Designing a minibinder against limonene-1,2-epoxide hydrolase

An isoleucine on a helix of limonene-1,2-epoxide hydrolase from Sinobacterium offers a hydrophobic foothold beside a group of polar and charged residues. This enzyme is our target, and the binder is a helical protein of 80 residues. The structures and the effects on binding are all computational predictions, not measured in any experiment.

The target sequence: MIDRVKAPECVENIALVKDFIAAIMRNEKAEILAFFAEQACYHNIPMEPRQGREEIWQELSIIHSLASAIDWQLHHIGSGEGGCVFTERSDRYQVRGQWVSFKVMGIFEIVDGRIMHWRDYFDLQQCMQQLS

The starting binder: DELIRRIREMIEEVEEEYRRNPGHTDFQFYYVIARFARRALEDAMEDEDISDEEREEIMRRILDVLEILLRRIRKIEENQ

Co-folded model of the target and the binder:
């Protein structure tokens, strides 16, 4: 049975993730990294996980520093047991006036008001098809 | 320009490593990024509204990304 009465942390955590997505689109290092716990883990599931704020920034920078615009479209957002936050997104990046779009399901595990674990699930073949 | 040549060489290196091992998911992702880097390089070269200094800054960002990818590729190959 799904709990129909949300705890305050669920509401706060959803708002935190929405704010984080907005910060991602502004693409400013200090602002983005402030959302993470010092020991946070960011895992793009097809690849190796990244540990700590500097590795996370490096991972984000790989594609975000190459794009002329970043548009993460949030389609659905919800919370689960323990206050984790689930997102269904289209993560869009503009290059040479053209947009490429990656469909992503993500989960954010939040501890003490900061992202501690973040996992993104996506299809690399879909990504490759848009760039061929 | 020497920077453009170096960037193109690094893009080709990443793409070649993918072609030699196309089933490896990390290399698939790096190939996606290399394709982004190629588009970003072309945009920087063709943009008439930015200064030469701004263009060079963009190209150095591209170079930095490619250096990260090649270092990661070498680590993966050392562990295989």

That isoleucine is the target's Ile62, initially met by Ile33 from the binder's second helix and by Val65, Ile68 and Leu69 from its third. Each design mutates the template, meaning the best binder so far, and its computed outcome is a comparison with that template.

What happens if we mutate arginine 72 to phenylalanine, in the binder's third helix? This is expected to enhance affinity, and the design becomes the template. Arg72 has a hydrogen bond to the target's Gln58 and a salt bridge to Glu59, but lies near the positive Arg50. The ring rests against all of these and reaches Ile62, while binder Asp26 gains a salt bridge to Arg50. Less repulsion and more nonpolar contact probably outweigh the lost polar bonds.

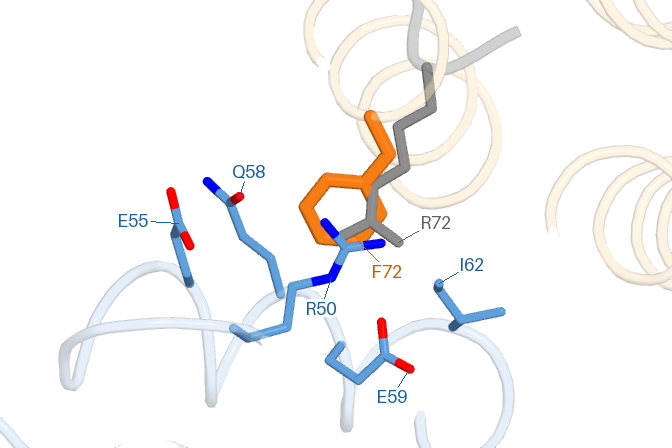
Arginine 72 (gray) to phenylalanine (orange), with target Arg50, Gln58, Glu59 and Ile62 in blue. The close-ups each come from a single predicted structure, whose polar contacts are dashed; the description keeps to bonds found in a majority of the models.

How does isoleucine 68 to tyrosine fare, a turn earlier in the same helix? It is predicted to be severely damaging. Ile68 lies against the target's Gln58 and Ile62, whereas tyrosine only grazes Gln58. Salt bridges to the target's Glu55 and Arg96 also disappear, suggesting that the bulky ring disturbs the wider fit.

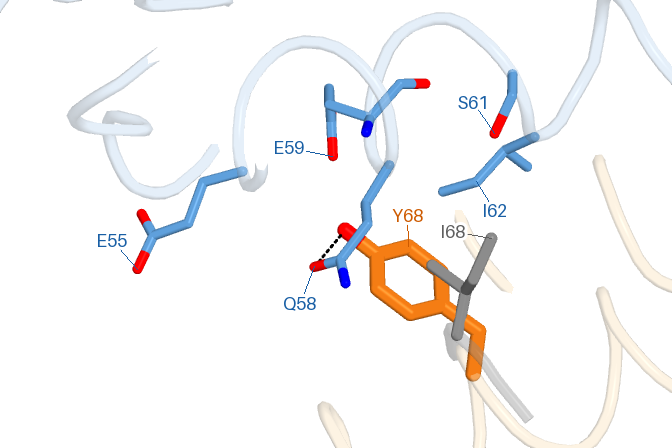
Isoleucine 68 to tyrosine, with target Gln58, Ser61 and Ile62.

And isoleucine 68 to leucine? We should expect sharply reduced affinity. Leucine keeps the target's Gln58 but loses Ile62, and salt bridges to its Arg50 and Arg96 go too. Since the two side chains are isomers, the position of the branch seems to matter.

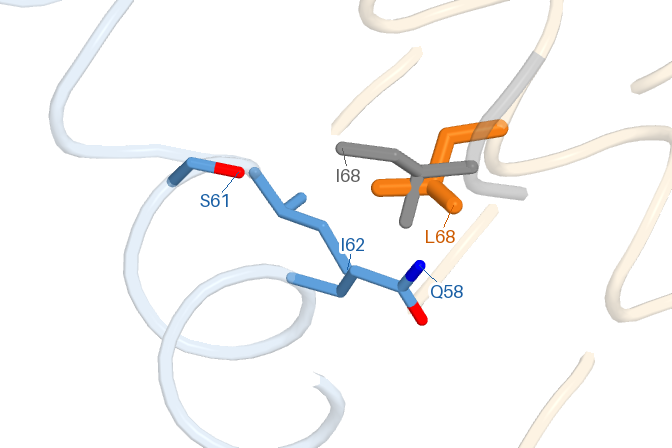
Isoleucine 68 to leucine, beside target Gln58, Ser61 and Ile62.

In the binder's second helix, what does phenylalanine 29 to tryptophan do? It is predicted to be tolerated, without gain, so the template stays. Both rings touch the target's Met47 and Leu124. Tryptophan exchanges Ile63 and Leu131 for Phe102 and a hydrogen bond to Glu59, while binder Asp26 loses its salt bridge. The gains and losses apparently cancel.

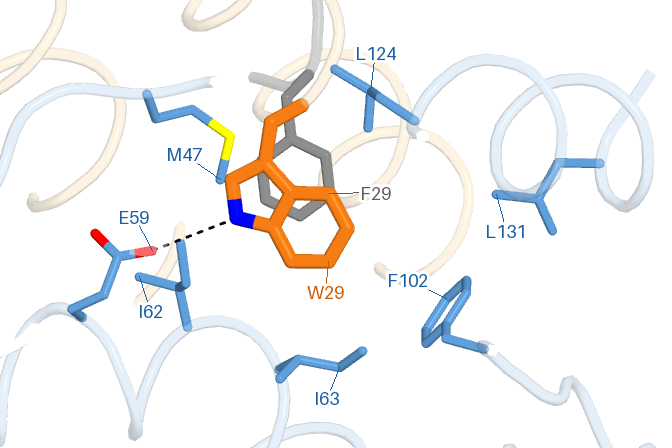
Phenylalanine 29 to tryptophan, among target Met47, Glu59, Phe102 and Leu124.

What about threonine 25 to phenylalanine, near the start of that helix? This mutation is expected to reduce affinity. The ring retains threonine's contact with the target's Pro46 and adds Leu124, so the local contacts do not explain the loss. Farther away, binder Lys75 comes near the target's Arg50, a possible source of repulsion.

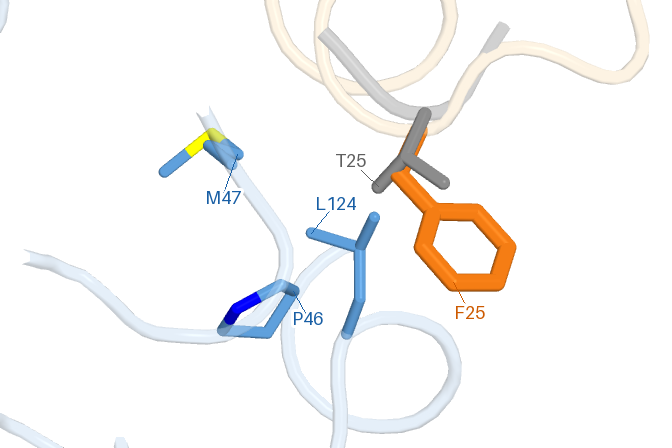
Threonine 25 to phenylalanine, with target Pro46, Met47 and Leu124.

What would you expect from isoleucine 33 to leucine, in the middle of the second helix? Predicted affinity is about unchanged, and we keep isoleucine. Either side chain reaches the target's Ile62, which may be why branching matters little here.

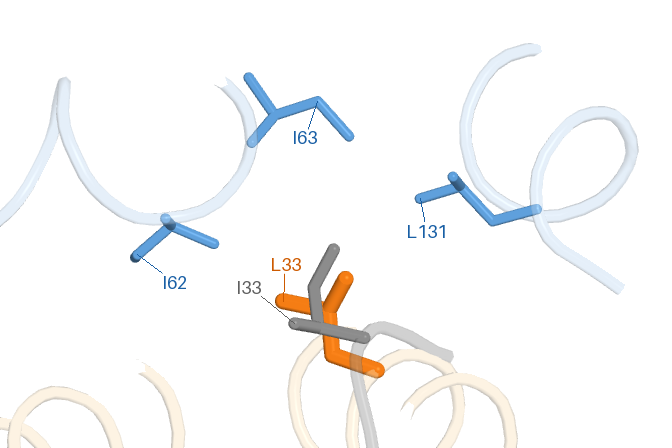
Isoleucine 33 to leucine, near target Ile62, Ile63 and Leu131.

Back in the third helix, what follows from phenylalanine 72 to tyrosine? The added hydroxyl is predicted to be damaging. The ring stays against the target's Arg50 and Ile62 but leaves Gln58 and Glu59, and binder Asp26 and Lys75 lose their salt bridges. Accommodating a polar tip may shift the ring out of its better position.

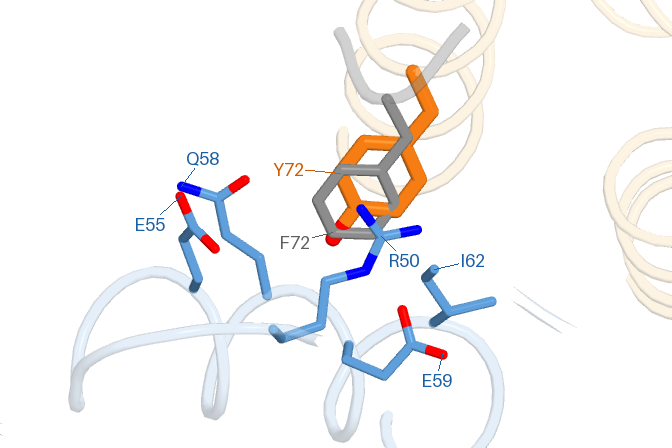
Phenylalanine 72 to tyrosine, with target Arg50, Gln58, Glu59 and Ile62.

How about glutamine 28 to tyrosine, early in the second helix? This is predicted to be advantageous, and Tyr28 joins Phe72 in the template. Like glutamine, tyrosine leans on the target's Met128, but it also forms a hydrogen bond to Gln125. An aromatic face suits methionine, and the longer reach to a polar partner plausibly adds to the benefit.

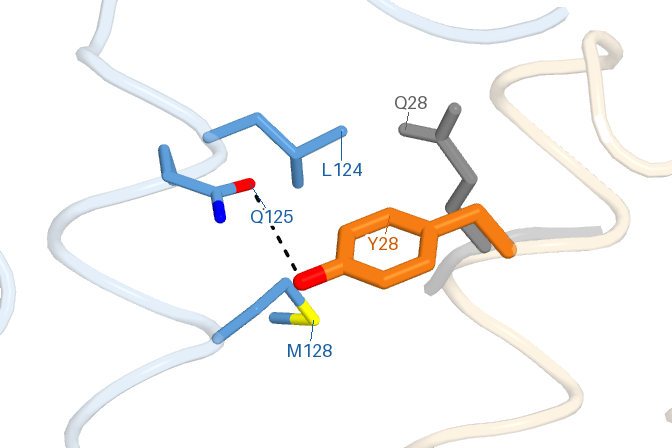
Glutamine 28 to tyrosine, beside target Leu124, Gln125 and Met128.

Two turns along, what if we change phenylalanine 36 to leucine? Expected affinity holds level, and the template is retained. Leucine preserves contact with the target's Leu66, Val95 and Arg96 while giving up Leu131, so the full ring appears unnecessary.

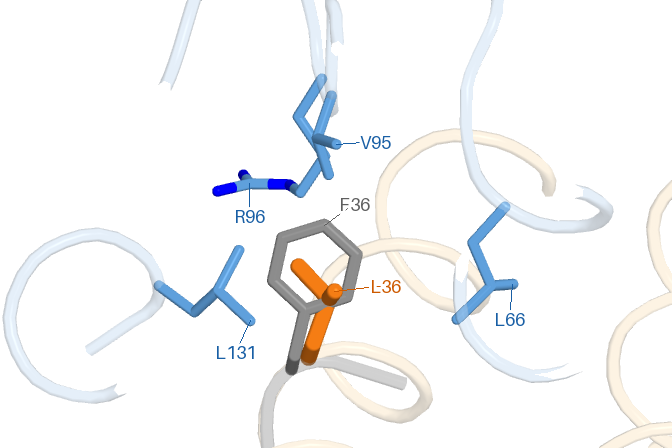
Phenylalanine 36 to leucine, among target Leu66, Val95, Arg96 and Leu131.

Where does threonine 25 to glutamine take us? The prediction is that it is tolerated, with no advantage to carry forward. The longer side chain leaves the target's Pro46 for Leu124, seemingly an even trade at the end of the binder's helix.

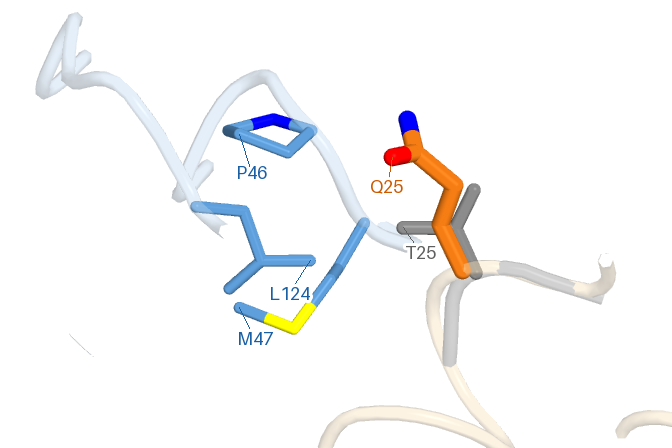
Threonine 25 to glutamine, near target Pro46, Met47 and Leu124.

What is the effect of arginine 71 to lysine, in the third helix? It is predicted to be neutral, so arginine stays. Both residues are positive and lie along the target's Gln58. Lysine adds a hydrogen bond to it, but such bonds often earn little where water can compete.

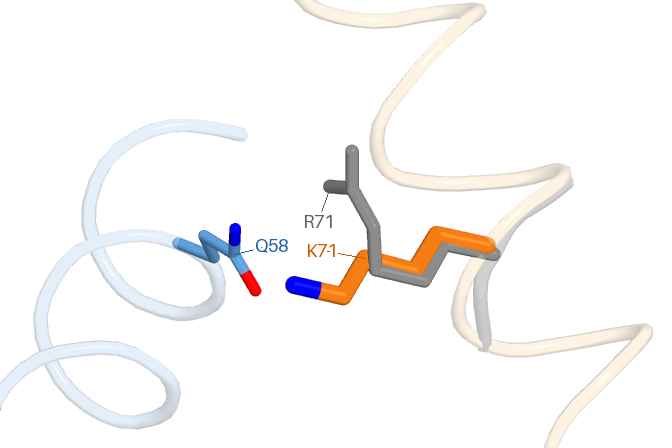
Arginine 71 to lysine, with target Gln58.

How does the binder respond to phenylalanine 36 to asparagine? This is predicted to be tolerated, though it is not adopted. The ring's contacts with the target's Leu66, Val95, Arg96 and Leu131 give way to a hydrogen bond with the backbone of Leu131. That bond may compensate, but together with the leucine result, this suggests that the ring contributes less than its contacts imply.

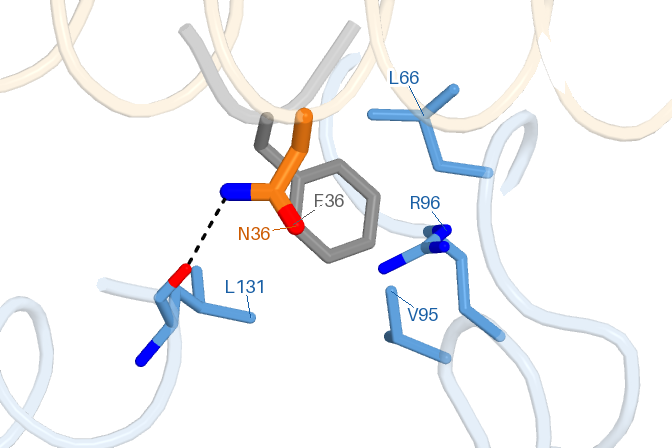
Phenylalanine 36 to asparagine, with target Leu66, Val95, Arg96 and Leu131.

With Tyr28 now in the template, what does isoleucine 68 to leucine do? Again it is expected to reduce affinity greatly. Leucine touches the target's Gln58 and misses Ile62, and this time no other contact changes. That strengthens the inference that the fit of binder Ile68 against Ile62 matters in itself.

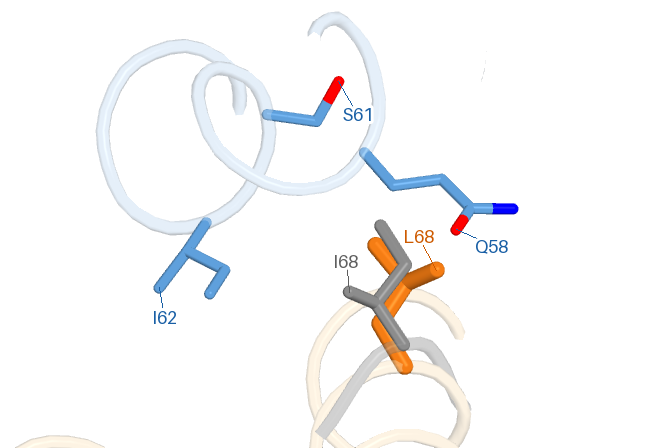
Isoleucine 68 to leucine in the Tyr28 template, with target Gln58, Ser61 and Ile62.

What would you predict for threonine 25 to valine? Affinity is expected to stay much the same, and threonine remains. Valine has a similar shape, with a methyl replacing the hydroxyl, and only brushes the target's Pro46, Met47 and Leu124. Threonine's firmer contact with Pro46 seems dispensable.

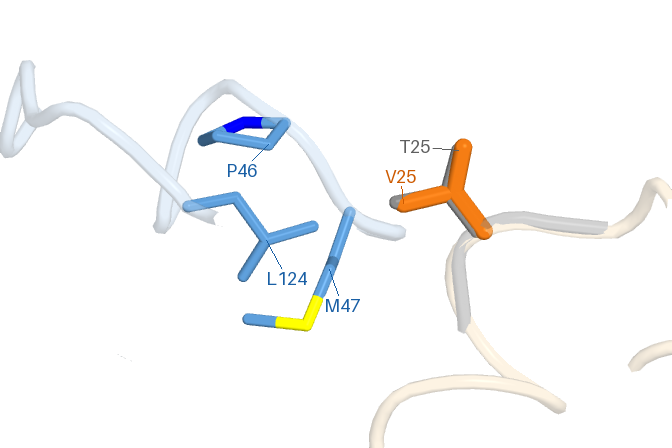
Threonine 25 to valine, beside target Pro46, Met47 and Leu124.

Late in the second helix, what comes of alanine 40 to glutamate? It is predicted to be tolerated but no better, leaving the template as it is. Both residues touch the target's Arg96. Despite its opposite charge, glutamate forms no salt bridge there, and a new hydrogen bond from binder Arg61 to the backbone of target Ser65 brings no evident gain.

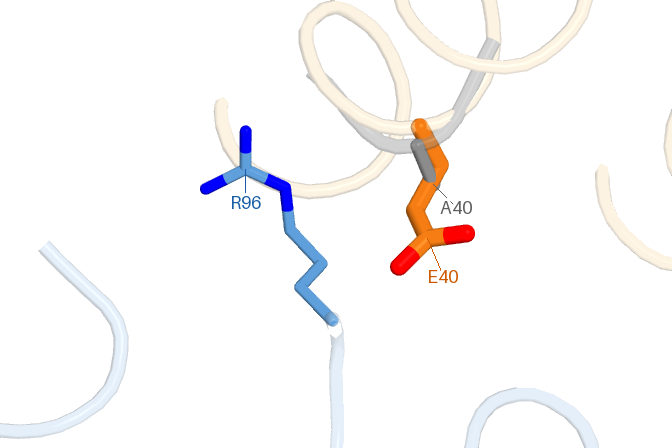
Alanine 40 to glutamate, with target Arg96.

And if we mutate arginine 71 to proline? Reduced affinity is the expectation. The position loses its steady contact with the target's Gln58, and neighboring binder Phe72 loses Glu59. Proline lacks the backbone hydrogen that a helix needs, so it probably distorts this stretch in a way lysine does not.

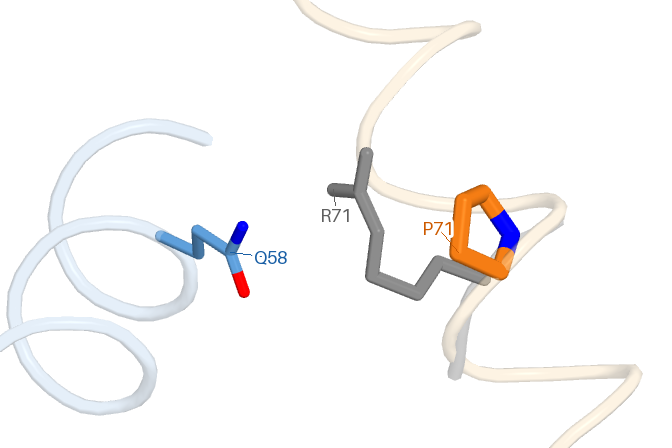
Arginine 71 to proline, near target Gln58.

What about tyrosine 30 to glutamate, in the second helix? It is predicted to be highly damaging. Tyr30 forms a hydrogen bond with the target's Arg50, and one might imagine glutamate pairing with that arginine. Yet the mutant cannot be placed reliably on the target, so its contacts and the cause of the loss remain uncertain.

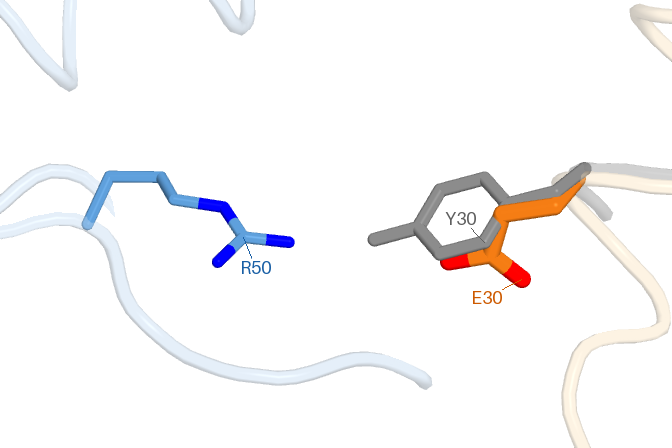
Tyrosine 30 to glutamate, overlaid on the template's pose, with target Arg50.

How does arginine 39 to tyrosine fare, farther along that helix? It is expected to reduce affinity. Arg39 touches the target's Arg96 and Ser132 and donates a hydrogen bond to the backbone of Leu131, while tyrosine keeps only Arg96. Here, removing a close approach of like charges apparently fails to repay the lost interactions.

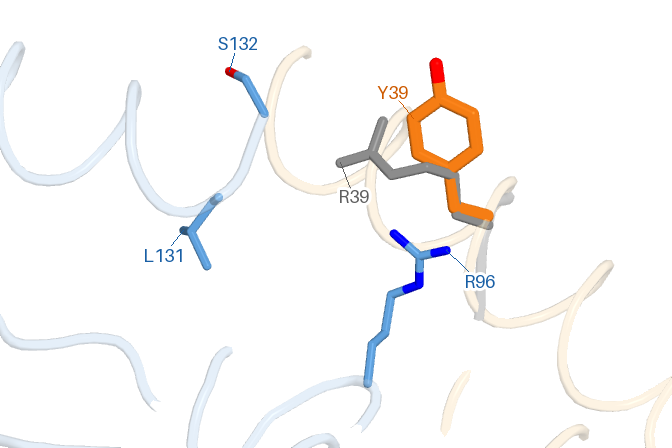
Arginine 39 to tyrosine, with target Arg96, Leu131 and Ser132.

What happens with isoleucine 33 to valine? The smaller residue is predicted to be tolerated, without displacing the template. It still reaches the target's Ile62, while binder Phe29 trades Ile62 for Leu124 and Leu131. This region seems able to adjust to modest aliphatic changes.

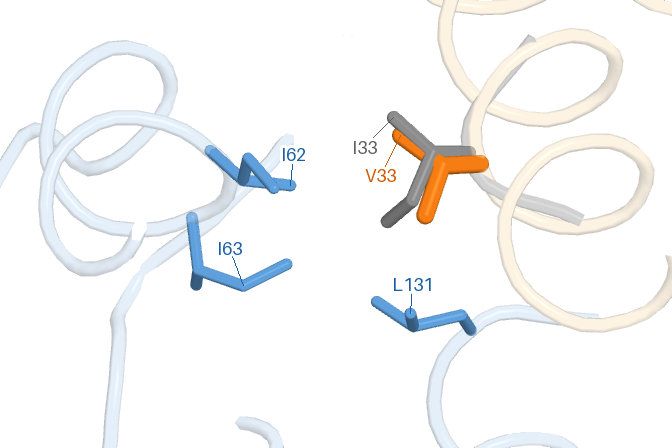
Isoleucine 33 to valine, near target Ile62, Ile63 and Leu131.

The best design overall combines arginine 72 to phenylalanine with glutamine 28 to tyrosine. Together they are expected to enhance affinity greatly over the start, and the interface is modeled with confidence.

Its sequence: DELIRRIREMIEEVEEEYRRNPGHTDFYFYYVIARFARRALEDAMEDEDISDEEREEIMRRILDVLEILLRFIRKIEENQ

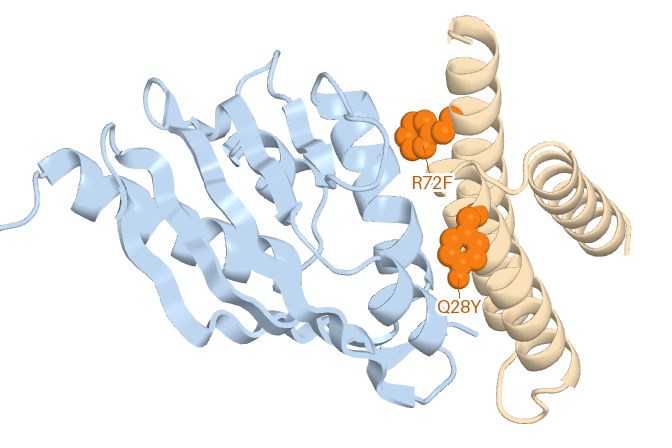
The final complex, with the target pale blue, the binder pale orange, and the mutated side chains Tyr28 and Phe72 as orange spheres.

So what does this target want from a binder? Around its Ile62, the predictions favor closely fitted nonpolar side chains: isoleucine at binder position 68, where leucine and tyrosine are very costly, and phenylalanine at 72 in preference to arginine or tyrosine. On the binder's second helix, they favor Tyr28 against the target's Gln125 and Met128, Tyr30 toward its Arg50, and Arg39 reaching the backbone of its Leu131.

The predictions leave more freedom elsewhere in the binder, allowing tryptophan at 29, leucine or valine at 33, leucine or asparagine at 36, glutamate at 40, lysine at 71, and glutamine or valine at 25. They argue against phenylalanine at 25, glutamate at 30, tyrosine at 39 and proline at 71, and most consistently against taking position 68 out of contact with the target's Ile62.